The difficulty at this site is that a binder has to cover exposed proline, valine and aromatic side chains, mostly on loops, while also satisfying the charged and polar groups between them. The target was a Rieske domain-containing protein from Pseudomonadota, possibly just one domain of it.

Target sequence: MSFERGIVLAQLDALQDPGALVVVPHPDEPFASILLTRKGDRIAAFRNKCPHAGYPLQRSDGRVMVQEGRYIVCAAHGASFGIEDGRCAGGPCNNGDALERIAIVVRDGVVRVA

Starting minibinder, 88 residues: SFEDLVGIAKNYFQQVADRLAAMSERERERTVRRFMRAALRWAREQARRDLGGDERRVEREVRRFERRMRRIVRRELAEALRRHRAAR

Here is the predicted structure of the unmutated complex.
């Protein structure tokens, strides 16, 4: 599912720094979610789908594990991805595997799909 | 796994709590049915991947999954509405 340009994903201050947040842009599509990440002034967005097996990344408590302020850890099998670039950094993921990036803009404190 | 879907449910219902509170009971039920349909599709696909296409075992796992997920969804819906009410 692609996401329409301009859709509001979150207020910037809803993201912990460093941190990650799963948002559902369309309430009628509960399984089409976006993973937002923050580290300093660097904000990124990725499709919430682990490339290894297609699982969502959040834990059963709904939260995404951020390890050492540097890695997003997939709850399903422990694959880790760089918080800024989404590239596989360890665990059960293949060389070259990465989270699918979603283009965003941040303007006036609001994160939107670009 | 089932725990992956519990995380999806918790995250989803927390995010839509304000919308749920503004809905009629009929609209809430429709939202729950839509969620359950998506969850069961995902669970069936997952079970097929894990069990190598053994459809008998897949359907047994999906039925077990459905019962567990309905309890989780009821809990998360109630919790989301409670937290919305408390925040007002």
């Amino acid at each position: 599912m692609s996401f329409e340009r301009g859709i509001v994903l979150a207020q910037l201050d809803a993201l912990q720094d460093p941190g990650a947040l799963v948002v559902v842009p369309h309430p009628d599509e509960p399984f089409a979610s976006i993973l937002l990440t923050r580290k300093g002034d660097r904000i990124a967005a990725f499709r919430n789908k682990c490339p290894h097996a297609g699982y969502p990344l959040q834990r059963s408590d709904g939260r995404v594990m951020v390890q050492e302020g540097r890695y997003i850890v997939c709850a399903a099998h422990g694959a880790s991805f760089g918080i800024e670039d989404g590239r596989c950094a360890g665990g059960p993921c293949n060389n070259g595997d990465a989270l699918e990036r979603i283009a965003i803009v941040v303007r006036d404190g609001v994160v939107r799909v670009a | 796994s089932f725990e992956d879907l519990v995380g999806i449910a918790k995250n989803y219902f927390q995010q839509v709590a304000d919308r749920l509170a503004a809905m009629s009971e009929r609209e809430r039920e429709r939202t729950v049915r839509r969620f359950m349909r998506a969850a069961l599709r995902w669970a069936r696909e997952q079970a097929r991947r894990d069990l190598g296409g053994d459809e008998r075992r897949v359907e047994r796992e999906v039925r077990r999954f459905e019962r567990r997920m309905r309890r989780i969804v009821r809990r998360e819906l109630a919790e989301a509405l409670r937290r919305h009410r408390a925040a007002r």

All structures here were predicted, and every binding outcome was computed from them rather than measured.

At the start, the binder's first helix lay against target strand residues V22 and V23 and loop residues including V24, P27, P56 and S60. Its second helix met target D28, P30, F31 and Y55. Each variant was made from, and compared with, the best design so far, the current lead.

The first variant, R34F+F35Y, changed an arginine that formed a salt bridge with target D28 and a phenylalanine resting on target P30 and F31. Under these mutations, predicted binding was far worse, and the binder could not be placed reliably. Losing the charge pair or adding a hydroxyl at a nonpolar contact could each have been responsible.

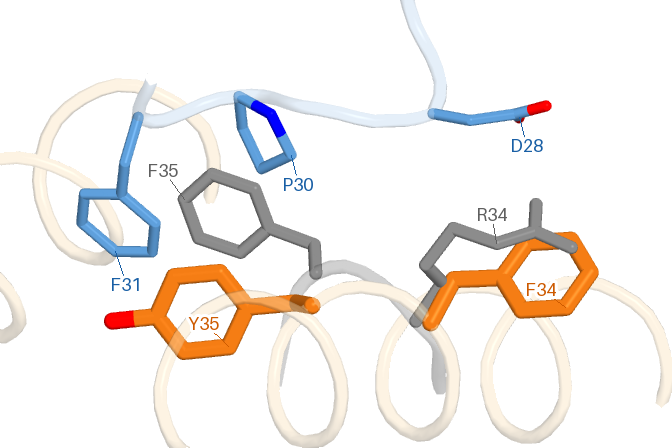
R34F+F35Y beside target D28, P30 and F31, with old side chains gray, new ones orange and target residues blue. Throughout, dashed lines are the polar contacts of just the one model drawn; some don't hold up in repeat predictions, and the text doesn't count them.

N11L+R19L replaced residues touching target V22 and G62 (N11) and target P27 (R19). Our model estimated that the pair greatly diminished binding. No dependable complex emerged, so contacts offered no explanation.

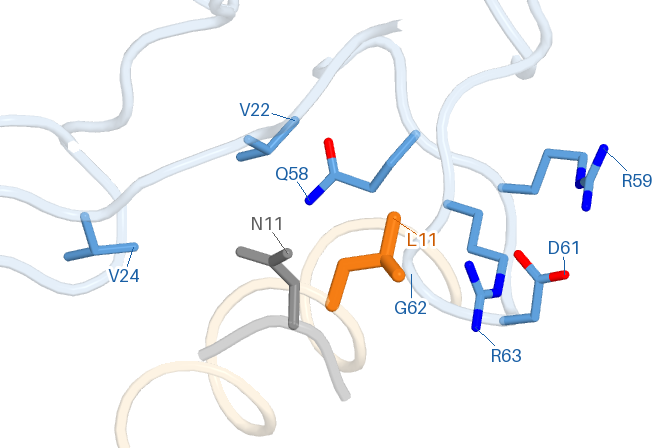
N11L, overlaid on the earlier pose, near target V22, Q58 and G62.

G7H+A39V enlarged a glycine that grazed target Q58, R59, S60 and G62, and an alanine against target F31. This variant was predicted to be a weaker binder than the current lead. H7 met target S60 and V39 stayed on F31, but the binder shifted, trading several contacts for others. The added bulk may have forced that move.

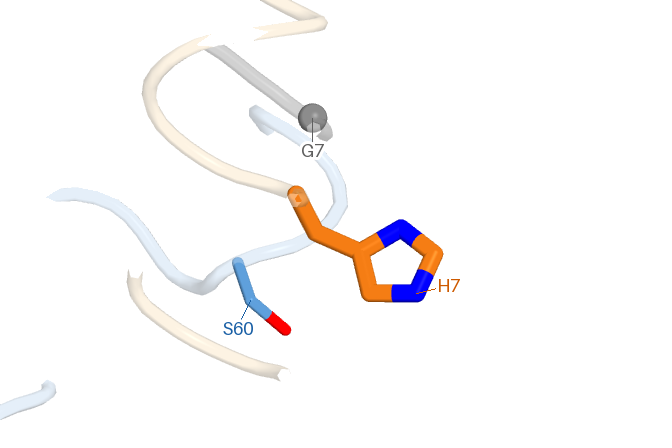
G7H beside target S60, with the old binder overlaid on the new pose.

S1V+A38S altered the terminal serine, which skimmed target Y55, and another alanine on target F31. Under these mutations, modelled binding was better, and the variant became the current lead. V1 made no lasting contact, while S38 lay against target P30. The binder shifted, letting its Y12 reach target F31 and hydrogen-bond to S33. Those Y12 contacts had also appeared in the weaker G7H+A39V variant, so they alone could not explain the gain.

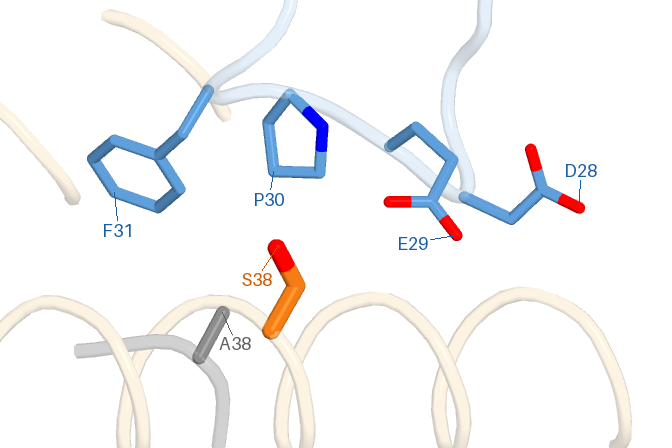
A38S with target D28, E29, P30 and F31.

Next came Y12L+F35L+S38A+D50E. Y12 had touched target V24, P30 and F31 and hydrogen-bonded to S33, N48 and Q58. Binder F35 and S38 sat on target P30, and D50 hydrogen-bonded to target Y55. Our model estimated that the set diminished binding. L12 kept target P30 and F31, L35 and E50 kept their partners, and A38 made only glancing contact. Binder Q15 also lost a hydrogen bond to the target V24 backbone. Lost hydrogen bonds and thinner packing around P30 were both plausible causes.

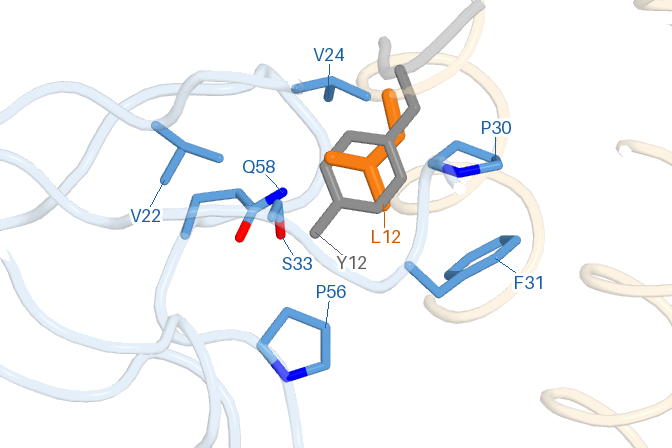
Y12L among target V24, P30, F31, S33 and Q58.

A9P+N11S+Y12L+A39S changed the same tyrosine, the asparagine on target G62, and two alanines at target F31, of which A9 only brushed it. This variant was a stronger predicted binder than the current lead and replaced it. P9 now rested on target F31 and L12 on V24, P30 and F31, while S11 and S39 hardly reached the target. Binder R49 took over from D50 in hydrogen-bonding to target Y55. Since Y12L had featured in both a loss and a gain, the accompanying mutations probably mattered.

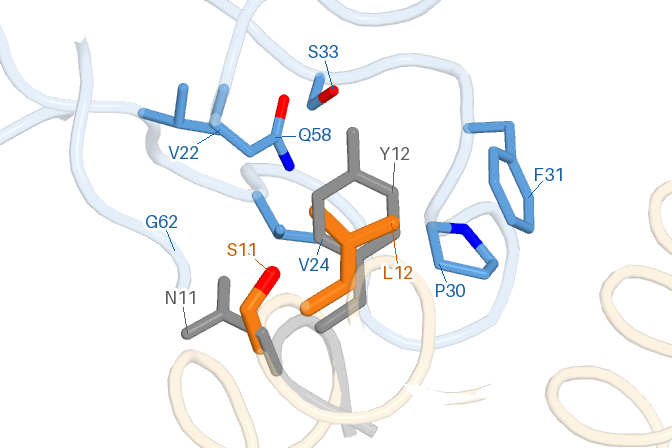
N11S+Y12L near target V24, P30, F31 and G62.

In I8P+S11W+L12Y+V16D, the old residues had touched target P56 and Q58 (I8), V24, P30 and F31 (L12), and V24 and P27 (V16), with S11 skirting Q58, D61 and G62. Under these mutations, computed binding was far worse, with no trustworthy placement. A second proline could have distorted the helix, and aspartate is a poor partner for nonpolar side chains.

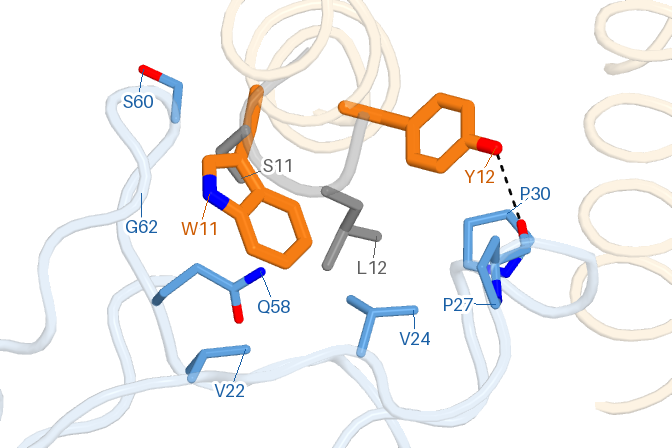
S11W+L12Y near target V22, V24, P30 and Q58.

Q15E+V16A+L20I changed a glutamine that touched target V24 and hydrogen-bonded to the V22 backbone, the valine on target V24 and P27, and a leucine just reaching P27. Our model estimated that these mutations boosted binding, and they were carried forward. E15 lay along target V23 and V24 and hydrogen-bonded to the V24 backbone. A16 kept both partners, I20 settled onto target P27, and binder S11 gained a hydrogen bond to target Q58. The helix may simply have seated better.

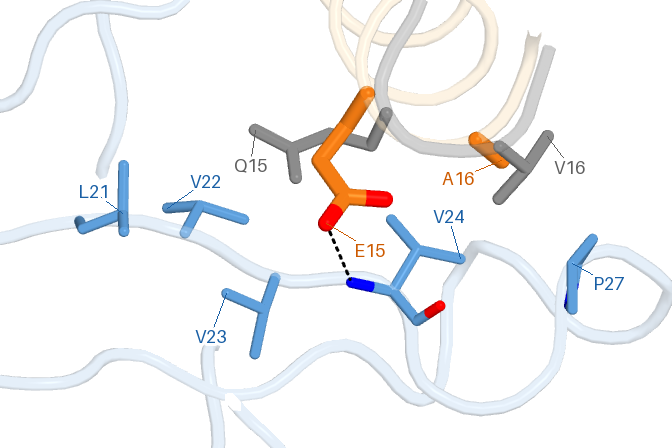
Q15E+V16A beside target V22, V23, V24 and P27.

L12F+A16K+I20L+R34Y altered three residues covering target V24, P27, P30 and F31, plus the arginine paired with target D28. The variant was predicted to be a much weaker binder than the current lead. Its position was uncertain, but crowding on the nonpolar patch and the missing salt bridge were reasonable suspects.

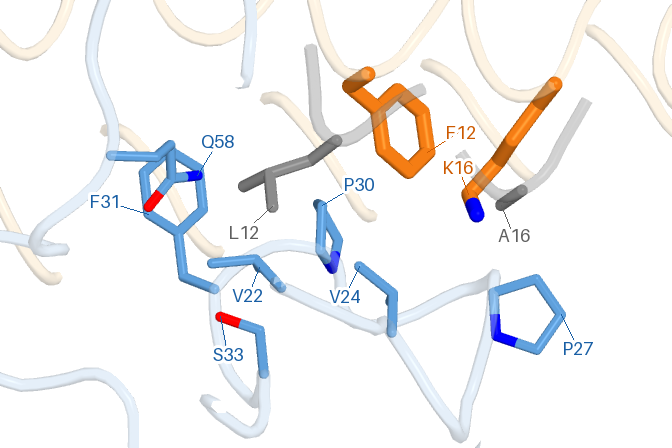
L12F+A16K near target V24, P27, P30 and F31.

R30E+F35H+S39G replaced a second arginine paired with target D28, the phenylalanine on target P30, and a serine grazing target F31. Under these mutations, predicted binding was far worse, and no convincing complex formed. Glutamate would be expected to repel D28, histidine is more polar than phenylalanine, and glycine tends to loosen helices.

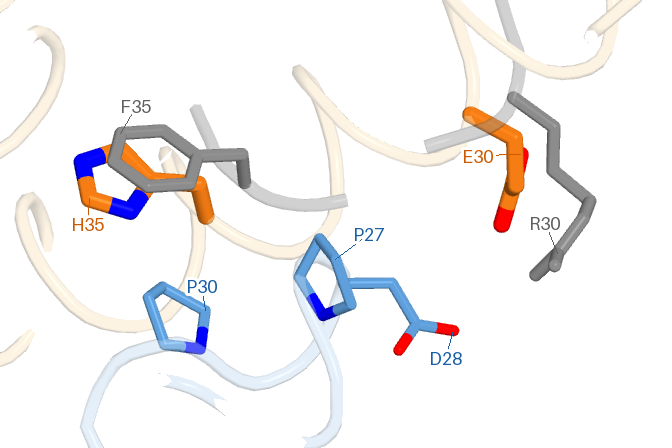
R30E+F35H, overlaid on the earlier pose, with target P27, D28 and P30.

S11F+L12R+E15G changed the residues hydrogen-bonded to target Q58 and V24, along with the leucine on target V24, P30 and F31. Our model estimated that this sharply diminished binding and could not dock the variant reliably. Removing both hydrogen-bonding side chains while putting a charge on a nonpolar patch probably cost too much.

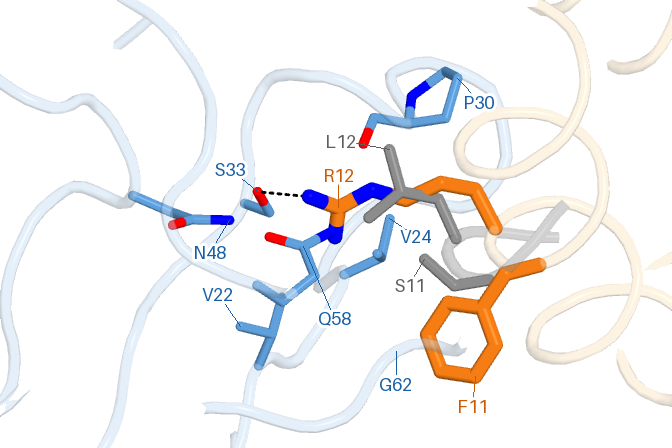
S11F+L12R near target V24, P30, S33 and Q58.

R34H+F35I+W42T+R49L ran along the second helix, where the old residues had engaged target D28, P30, F31, and A53 with Y55, respectively. This variant was computed to be a far weaker binder than the current lead. With no reliable structure, I could only infer that losing two aromatic rings and two arginines stripped away much of this helix's grip.

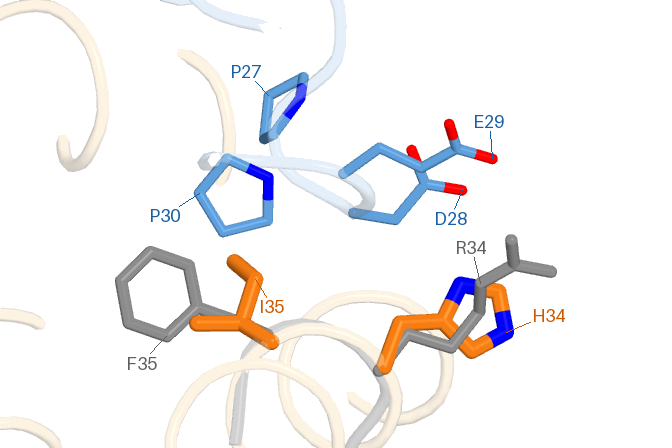
R34H+F35I, overlaid on the earlier pose, with target P27, D28, E29 and P30.

L12I+E15I+R34L swapped the leucine on target V24, P30 and F31, the glutamate on target V23 and V24, and an arginine paired with target D28. Under these mutations, modelled binding was worse. I12 kept the same partners, I15 touched target V22 and V24, and L34 still reached D28. The backbone hydrogen bond and this salt bridge were gone, suggesting that nonpolar contact did not make up for them.

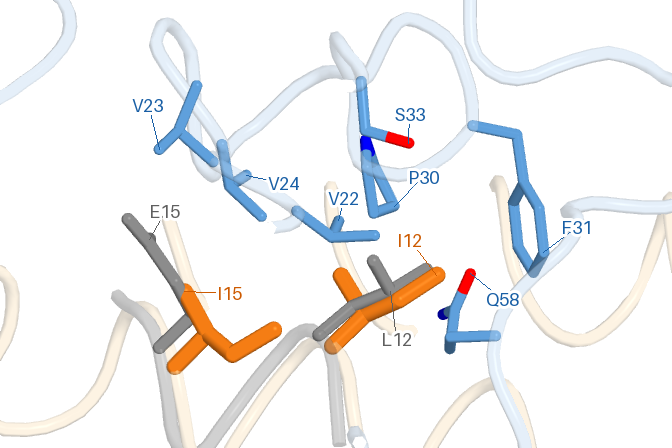
L12I+E15I beside target V22, V23, V24, P30 and F31.

I8M+I20P+F35D replaced residues on target P56 and Q58 (I8), P27 (I20) and P30 (F35). Our model estimated a large drop in binding and gave no credible arrangement. A carboxylate against target P30 or another proline in the first helix may have been to blame.

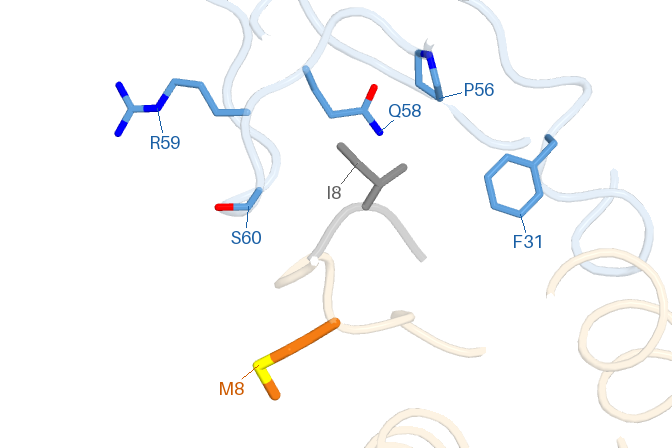
I8M, overlaid on the earlier pose, near target F31, P56 and Q58.

S11W+M23Y changed the serine hydrogen-bonded to target Q58 and a loop methionine at the edge of target P27. The variant was a much weaker predicted binder than the current lead. Y23 remained peripheral, while W11 spread over target V22, Q58, D61 and G62 and hydrogen-bonded to the D61 backbone. However, binder L12 lost target V24, and E15 lost both target V23 and its backbone hydrogen bond. The tryptophan probably won its contacts by prying its neighbors off the target.

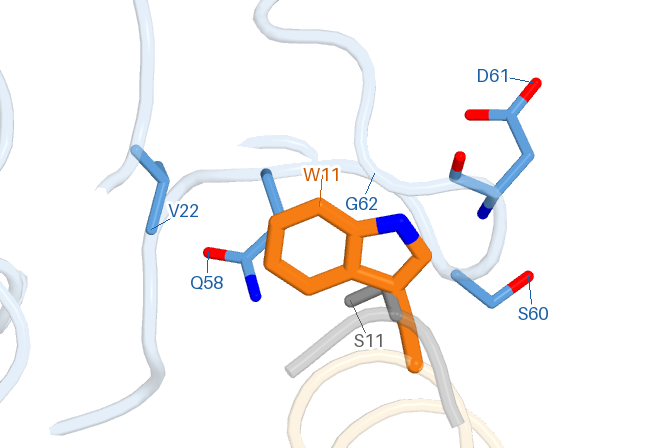
S11W among target V22, Q58, S60, D61 and G62.

G7Y+P9W+R19V altered the glycine near target S60, the proline on target F31, and an arginine hydrogen-bonded to the target V24 backbone. Under these mutations, predicted binding was far worse, leaving the binder's position unresolved. The two large rings may not have fitted, and valine's side chain could not supply that hydrogen bond.

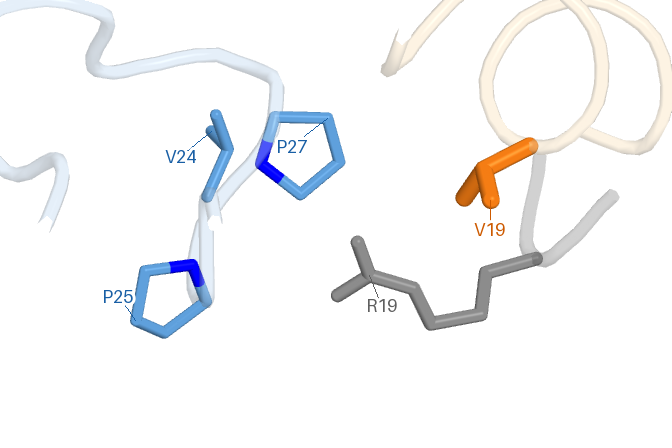
R19V beside target V24, P25 and P27.

S11W+L12Y+E15Q+A22R changed residues contacting target Q58 (S11), V24, P30 and F31 (L12), and V23 and V24 (E15), plus an alanine with no steady partner. Our model estimated that the set greatly diminished binding, and it found no dependable placement. The result was consistent with crowding by W11, although that mutation was never tested alone.

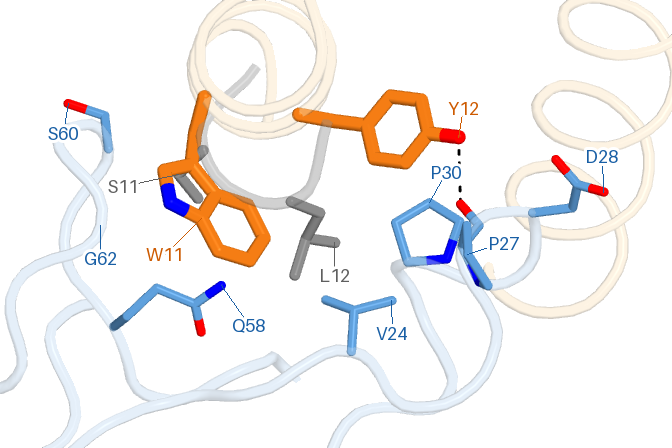
S11W+L12Y near target V24, P30, Q58 and G62.

The best design was therefore the Q15E+V16A+L20I variant, which also carried S1V+A38S and A9P+N11S+Y12L+A39S. It was predicted to bind far better than the starting design, with a confidently modelled interface.

Final sequence: VFEDLVGIPKSLFQEAADRIAAMSERERERTVRRFMRSSLRWAREQARRDLGGDERRVEREVRRFERRMRRIVRRELAEALRRHRAAR

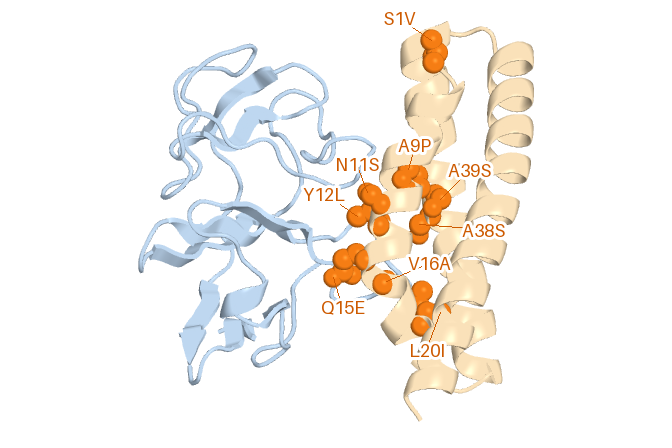
The final complex, with the target pale blue, the binder pale orange and side chains that differ from the start as orange spheres.

On the binder's first helix, the predictions favored modest nonpolar side chains: I8 on target P56 and Q58, and P9, L12, A16 and I20 across target V24, P27, P30 and F31. They also favored hydrogen bonds beside that patch, from a small S11 to target Q58 and from E15 and R19 to the target V24 backbone. On the second helix, the preferred design paired R30 and R34 with target D28, set T31 against target P27 and D28, and covered target P30 with F35 and S38. Its W42 lay on target F31, and the long polar Q46 and R49 hydrogen-bonded to target Y55.

Because mutations always came in groups, these preferences remained inferences. The predictions disfavored variants that put bulk at binder positions 7 or 11, introduced charge at 12 or 16, made 15 nonpolar, or gave up R19, R34 or F35.